Nanobody design against a Campylobacterota HPt domain-containing protein

The target is an HPt domain-containing protein from Campylobacterota.

Target sequence: MKKIIRETEAIAYEHLKAFGFPEEQITPLVDRAKKDLQANLTKLEILLHEDTISIDEINNVLHALKGLLFNLGNHALAEKLNEIRSHLESDVALKEISQILFDET

Starting nanobody, numbered sequentially along the chain: QVQLVESGGGLVQAGGSLRLSCTASGYTSSIFRTAWYRQAPGKERELVAAILPGGSTKYADSVKGRFTISRDNTKNTVSLQMDSLKPEDTAVYYCNAQILEGRRVGVINFWGQGTQVTVSS

Computed backbone of the complex, before any changes:
């Protein structure tokens, strides 16, 4: 399981609990969010392995990921992704994305 | 600007194992994707395995479950562990590094000299 999914799951649980969601509502919300995160990460992984890298498609997936992370309370990573998006055409940005998002430690 | 040196090729019997190694030197901090390709006589060069920063990997269907790509960033070395080798794996194996360049995300490829792998039946 990717590190960011594991970390975001922990954050999301406390985030929703602090918002006053009852426990029986939190688990299914977090489970759906994990599926959405994984789907977007899989899409991004496919795009980054292609012979021709599409910046526009990558940016669209990063936008979706940023929104999911923000709504789940992972503001630090959401802000980080948004910062990277501001210079996505740089040689550093794609390395940083791959390093952060695909770590499975 | 980036030099790639392969090692570990040779002759092995079917069912055997080999480990290829590729050491990068020069401007290695700019490498985005490192890969192994192979080319058999009379065939086009094909991707065998690739690895991205953070550890994301991709494999050709023909080698999935038998080959493993790995990277040691401290030594700038990418390795290909090849297990359960078959005669059809016989080829020259090339190390490849893709570098991202500039604001437009240009892709520049560097290639090693190649190392021969021969699998006898």
């Amino acid at each position: 399981m990717k590190k960011i999914i594991r970390e975001t799951e922990a954050i999301a649980y406390e985030h929703l609990k602090a918002f006053g969601f009852p426990e029986e509502q939190i688990t299914p919300l977090v489970d759906r969010a994990k599926k959405d995160l994984q789907a977007n990460l899989t899409k991004l992984e496919i795009l980054l392995h292609e012979d021709t890298i599409s910046i526009d498609e990558i940016n669209n997936v990063l936008h979706a990921l940023k929104g999911l992370l923000f709504n789940l309370g992972n503001h630090a990573l959401a802000e980080k992704l948004n910062e990277i998006r501001s210079h996505l055409e740089s040689d550093v940005a794609l390395k940083e994305i791959s390093q952060i998002l695909f770590d499975e430690t | 600007q980036v030099q790639l040196v392969e090692s570990g090729g040779g002759l092995v019997q079917a069912g055997g194992s080999l480990r290829l190694s590729c050491t990068a030197s020069g401007y290695t901090s700019s490498i985005f994707r490192t890969a192994w390709y192979r080319q058999a006589p009379g065939k086009e060069r094909e991707l065998v395995a690739a690895i991205l920063p953070g550890g994301s990997t991709k494999y050709a269907d023909s080698v999935k479950g038998r080959f493993t790509i790995s990277r040691d960033n401290t030594k700038n070395t990418v390795s290909l562990q090849m297990d359960s080798l078959k005669p059809e794996d016989t080829a020259v194996y090339y190390c490849n590094a893709q570098i991202l360049e500039g604001r437009r995300v240009g892709v520049i490829n560097f290639w090693g000299q190649g190392t021969q792998v021969t699998v006898s039946s």

All structures and binding outcomes here are computed predictions, with no affinity measurements behind them.

The first candidate makes Gly102→Lys and Val105→Gly in the nanobody's CDR3 and is predicted to stabilize the complex. Val105 rested against target Ile55 and Glu89, whereas glycine only grazes Ile53 and Ile55. Lys102 brushes target Glu89, much as the old glycine did. Positive charge near an acidic loop may help, as may added flexibility, but the effects cannot be separated. This becomes the parent sequence for subsequent changes.

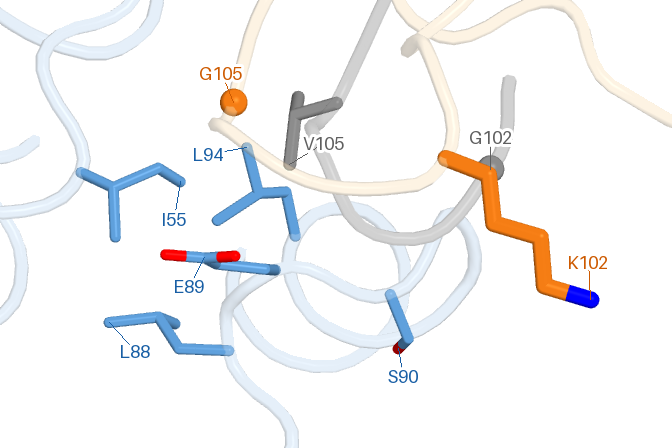
Gly102→Lys and Val105→Gly near target Ile55, Glu89 and Ser90, with old side chains gray, new ones orange and target residues blue. These views use one predicted model apiece and draw its polar contacts as dashes; some don't hold up in repeat predictions, and the text doesn't count them.

Phe32→Leu in CDR1, with Arg104→Gly in CDR3, is predicted to destabilize the complex severely. No reliable binding arrangement emerges, so new contacts cannot be read. In the parent, Phe32 nestles against target Leu48, Leu94 and Lys95, while Arg104 only skims Ile55 and Glu89. Losing the aromatic ring is the likelier cause.

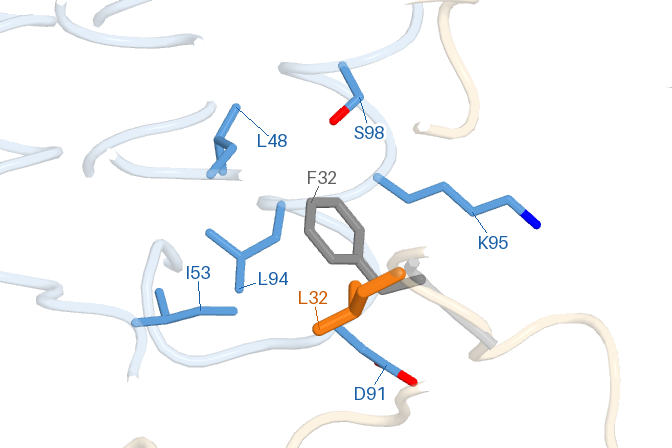
Phe32→Leu beside target Leu48, Leu94 and Lys95.

A large predicted destabilization also follows Phe32→Val with Leu52→Met, which leaves the nanobody's placement uncertain. Valine probably cannot fill the space the ring occupied. Methionine stays hydrophobic but is more flexible than CDR2's Leu52, which lies against target Leu48 and His49. Either change could be responsible.

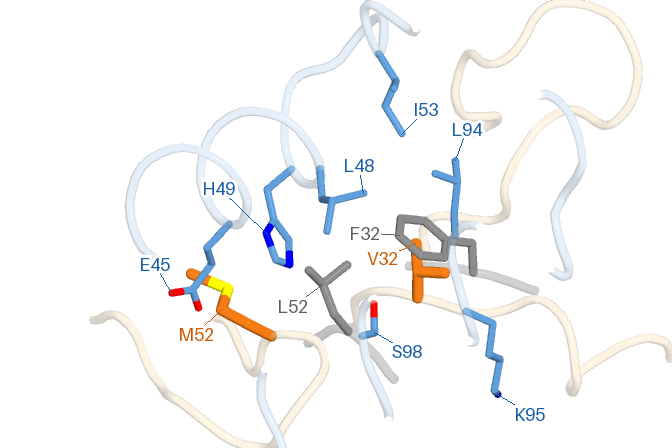
Phe32→Val and Leu52→Met around target Leu48, His49 and Leu94.

The candidate with Arg33→His and Pro53→Ala is predicted to be far less stable in complex, with no dependable docking. The parent's Arg33, in CDR1, forms a salt bridge with target Asp51 that a shorter, mostly neutral histidine is unlikely to keep. CDR2's Pro53 sits against target Lys95, Ser98 and Gln99, its backbone hydrogen-bonded to Ser98. Alanine offers less surface and rigidity.

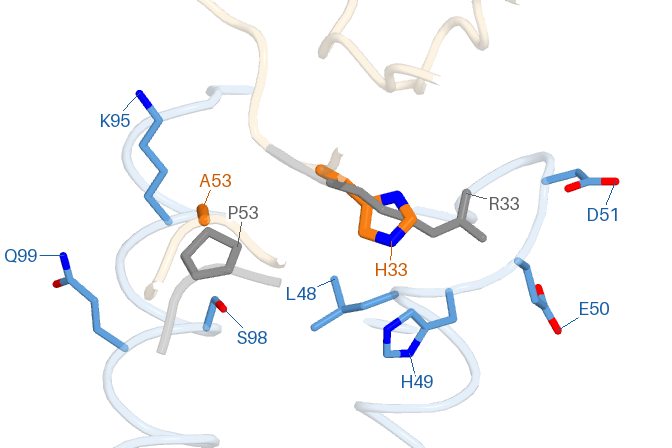
Arg33→His and Pro53→Ala with target Asp51, Lys95, Ser98 and Gln99.

Combining Leu52→Tyr with Gly105→Arg is predicted to destabilize the complex greatly, and the binding mode becomes unclear. Tyrosine may be too bulky for leucine's place beside target Leu48 and His49. Arginine, meanwhile, brings a long, charged side chain near the hydrophobic Ile53 and Ile55 of the target.

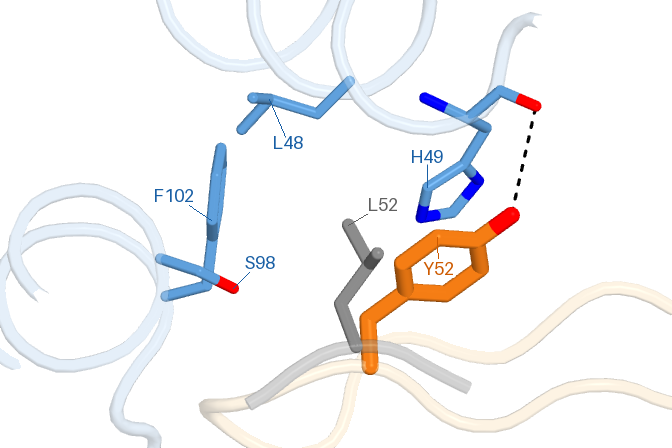
Leu52→Tyr near target Leu48, His49 and Phe102.

Gln98→Arg in CDR3 leaves the predicted stability essentially unchanged. Glutamine had no persistent target contact, whereas arginine forms a salt bridge with target Asp51 and a hydrogen bond to the Glu50 backbone. Binder Ser30 also gains contact with target Asp91, and Leu52 with Phe102. However, binder Phe32 loses target Lys95, Leu100 loses Asp91, and Pro53 loses its hydrogen bond to Ser98. Gains and losses appear to cancel, and the parent sequence stays.

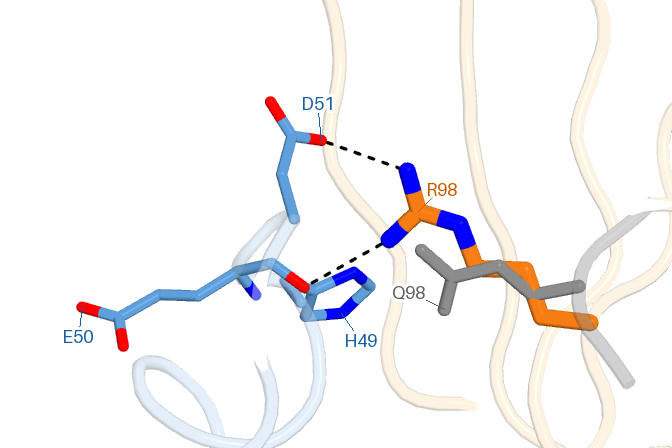
Gln98→Arg facing target His49, Glu50 and Asp51.

On its own, Pro53→Asn is predicted to destabilize the complex sharply, leaving no trustworthy bound structure. Proline's compact ring fits against the target helix at Lys95, Ser98 and Gln99, and its constrained backbone probably positions the hydrogen bond to Ser98. A polar, more flexible residue apparently cannot do the same job.

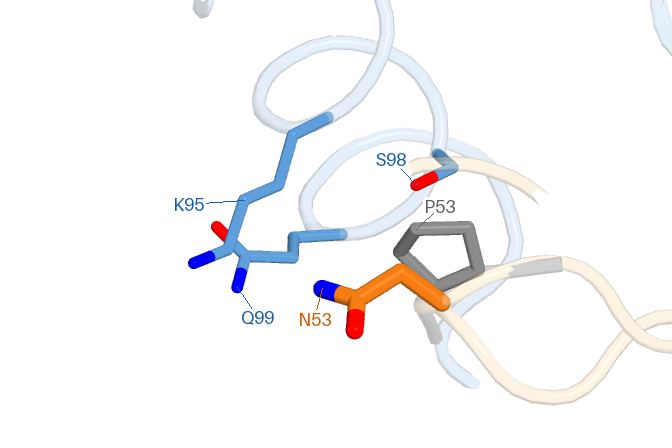
Pro53→Asn against target Lys95, Ser98 and Gln99.

For Gly54→Ser with Gly105→Val, the prediction is a much less stable complex of uncertain geometry. CDR2's Gly54 makes only glancing contact with target Ser98, Gln99, Phe102 and Asp103, but may allow a tight turn or close approach. Since the starting design accommodated Val105, suspicion falls more on the serine, although valine has a different neighbor now in Lys102.

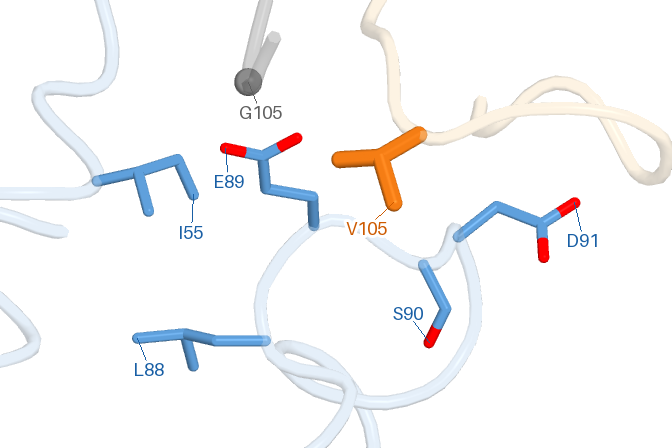
Gly105→Val laid onto the parent's pose, near target Ile55, Glu89 and Asp91.

Leu52→Thr with Leu100→Tyr is predicted to destabilize the complex, though less drastically. Thr52 trades leucine's contacts with target Leu48 and His49 for a hydrogen bond to Ser98. In CDR3, Tyr100 keeps target Leu94, gives up Asp91 and reaches Ile53, Ile55 and Glu89. Binder Tyr27 and Ser30 gain hydrogen bonds to target Asp91, but Phe32 loses Leu48 and Lys95, and Pro53 loses its bond to Ser98. The new contacts seem not to repay this disturbance of the center.

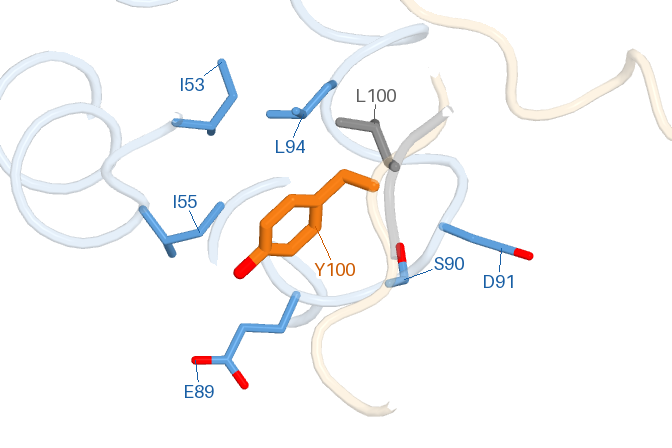
Leu100→Tyr among target Ile53, Ile55, Glu89 and Leu94.

Predicted stability falls steeply with Arg33→Asn and Val107→Arg, and the nanobody finds no convincing position. Asparagine cannot form Arg33's salt bridge with target Asp51. CDR3's Val107 lies at the edge of that same aspartate, but an arginine there does not rescue the complex and may add problems of its own.

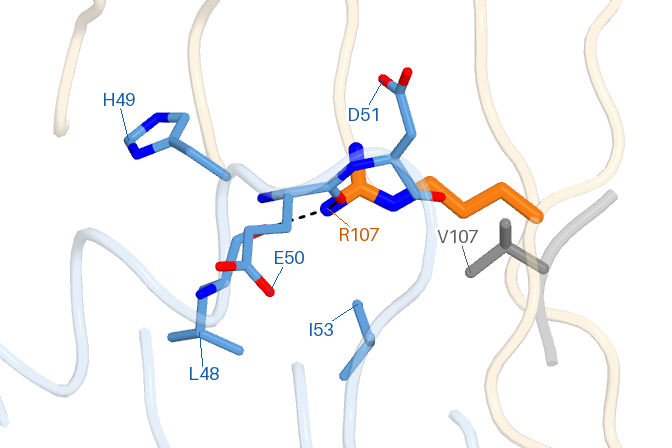
Val107→Arg near target Glu50, Asp51 and Ile53.

Ser29→His with Gly54→Ile is predicted to destabilize the complex heavily, without a well-defined interface. CDR1's Ser29 bonds to target Lys95 through its backbone, which histidine could in principle preserve. Isoleucine may crowd target Ser98, Gln99 and Phe102, consistent with a need for glycine at binder position 54, though neither change is isolated.

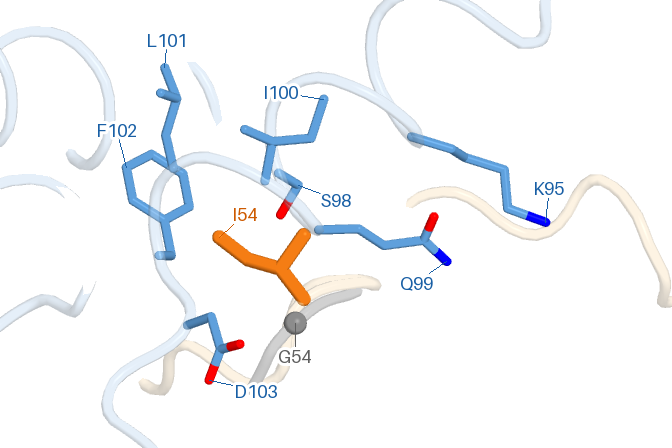
Gly54→Ile laid onto the parent's pose, beside target Ser98, Gln99, Phe102 and Asp103.

Another large predicted destabilization comes from Phe32→Asp with Leu52→Tyr, for which docking is unresolved. Aspartate puts a charge where the ring met target Leu48 and Leu94, a generally costly exchange. Tyrosine again alters the neighboring contact with Leu48 and His49.

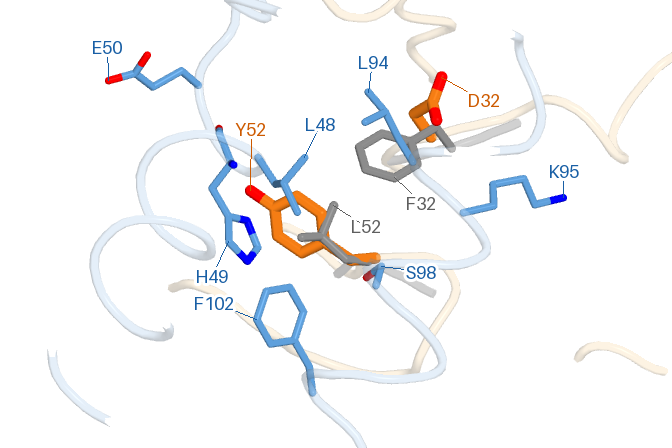
Phe32→Asp and Leu52→Tyr laid onto the parent's pose, around target Leu48, His49 and Leu94.

With Arg33→Val and Val107→Tyr, the complex is predicted to lose much of its stability and has no credible arrangement. Valine removes the charge that paired with target Asp51, and tyrosine adds bulk nearby. Loss of that salt bridge could explain every Arg33 replacement so far, although each came with another change.

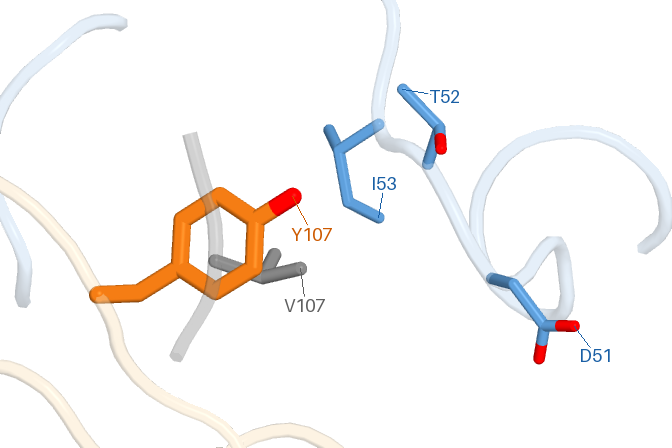
Val107→Tyr laid onto the parent's pose, near target Asp51, Thr52 and Ile53.

Pro53→Tyr with Lys58→Thr is predicted to destabilize the complex profoundly, and no clear binding mode survives. Tyrosine abandons proline's compact fit at target Lys95, Ser98 and Gln99. Threonine shortens a CDR2 side chain that leaned on target His49. Given the asparagine result, losing proline may be explanation enough.

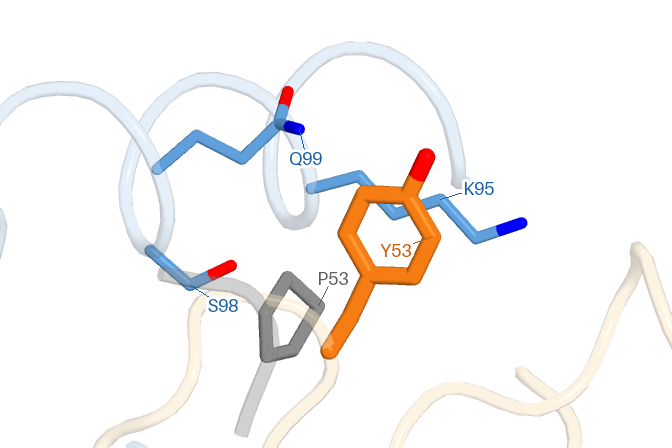
Pro53→Tyr by target Lys95, Ser98 and Gln99.

Glu101→Thr with Arg104→Gly, both in CDR3, is predicted to stabilize the complex. Glu101 sat marginally against target Glu89, so the neutral threonine, which grazes Asp91, may relieve repulsion. Gly104 replaces arginine's faint contacts with a backbone-to-backbone hydrogen bond to target Glu89, and binder Lys102 now settles against Asp91. Credit belongs to the pair, but tolerance of Gly104 here further implicates Phe32→Leu in the earlier loss. This candidate becomes the parent sequence.

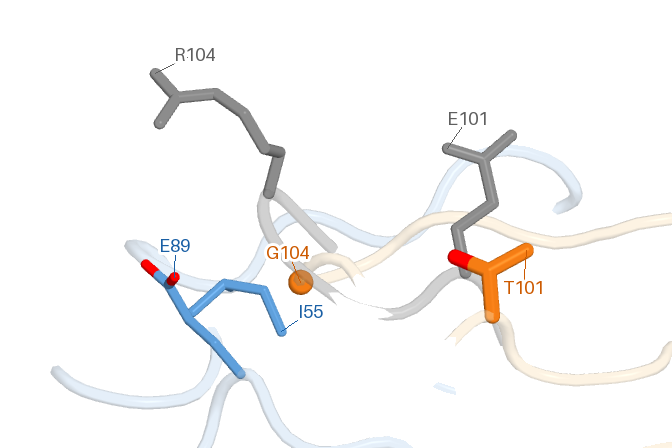
Glu101→Thr and Arg104→Gly near target Ile55 and Glu89.

Ser30→Asn in CDR1 brings a predicted stabilization of the complex and is kept. Serine and asparagine both make only slight contact with target Asp91, so the contacts do not explain the gain.

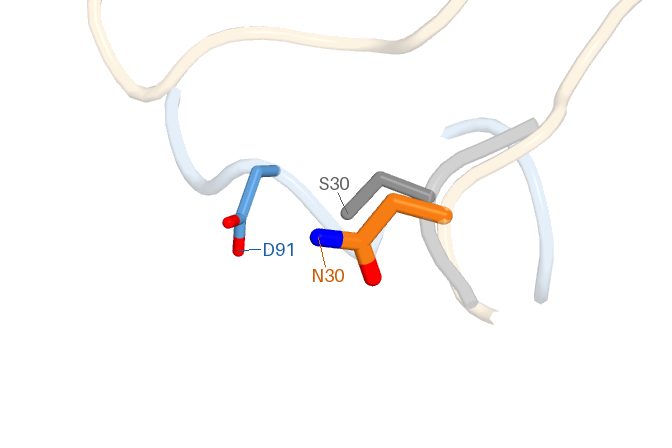
Ser30→Asn next to target Asp91.

The best design carries Ser30→Asn, Glu101→Thr, Gly102→Lys, Arg104→Gly and Val105→Gly. Its interface is confidently modelled, and its complex is predicted to be far more stable than the starting one.

Final sequence: QVQLVESGGGLVQAGGSLRLSCTASGYTSNIFRTAWYRQAPGKERELVAAILPGGSTKYADSVKGRFTISRDNTKNTVSLQMDSLKPEDTAVYYCNAQILTKRGGGVINFWGQGTQVTVSS

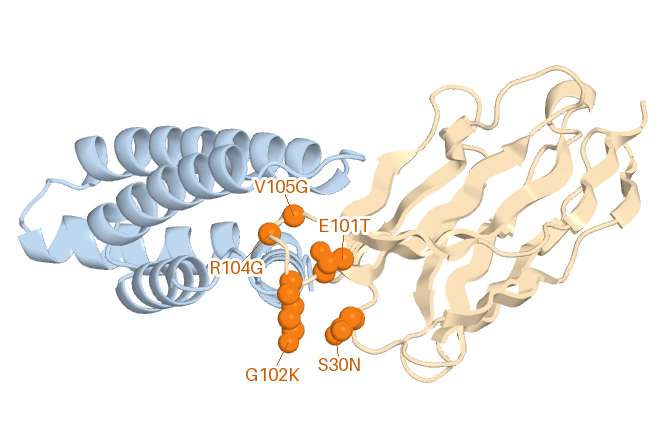
The whole final complex, with the target pale blue, the binder pale orange and side chains that differ from the start as orange spheres.

The predictions favor a binder that preserves the central contacts: aromatic Phe32 against target Leu48, Ile53, Leu94 and Lys95, hydrophobic Leu52 against Leu48 and His49, and rigid Pro53 against Lys95, Ser98 and Gln99. They also favor a long, positive Arg33 reaching target Asp51, and glycine at binder position 54. Only proline's importance is shown by a single change; the others are inferred from pairs. In supporting roles, binder Ser56 hydrogen-bonds to target Glu45 and His49, Ser29 bonds to Lys95, Lys58 meets His49, and Leu100 covers Asp91 and Leu94.

The room for predicted improvement lies around the target's acidic loop from Glu89 to Asp91. There the favored binder has Asn30, neutral Thr101, positive Lys102, and glycines at 104 and 105 that may let CDR3 approach closely. The predictions argue against shrinking or charging Phe32, replacing Pro53, removing Arg33's charge, adding bulk at binder positions 52 and 54, or gaining new contacts at the expense of the central ones.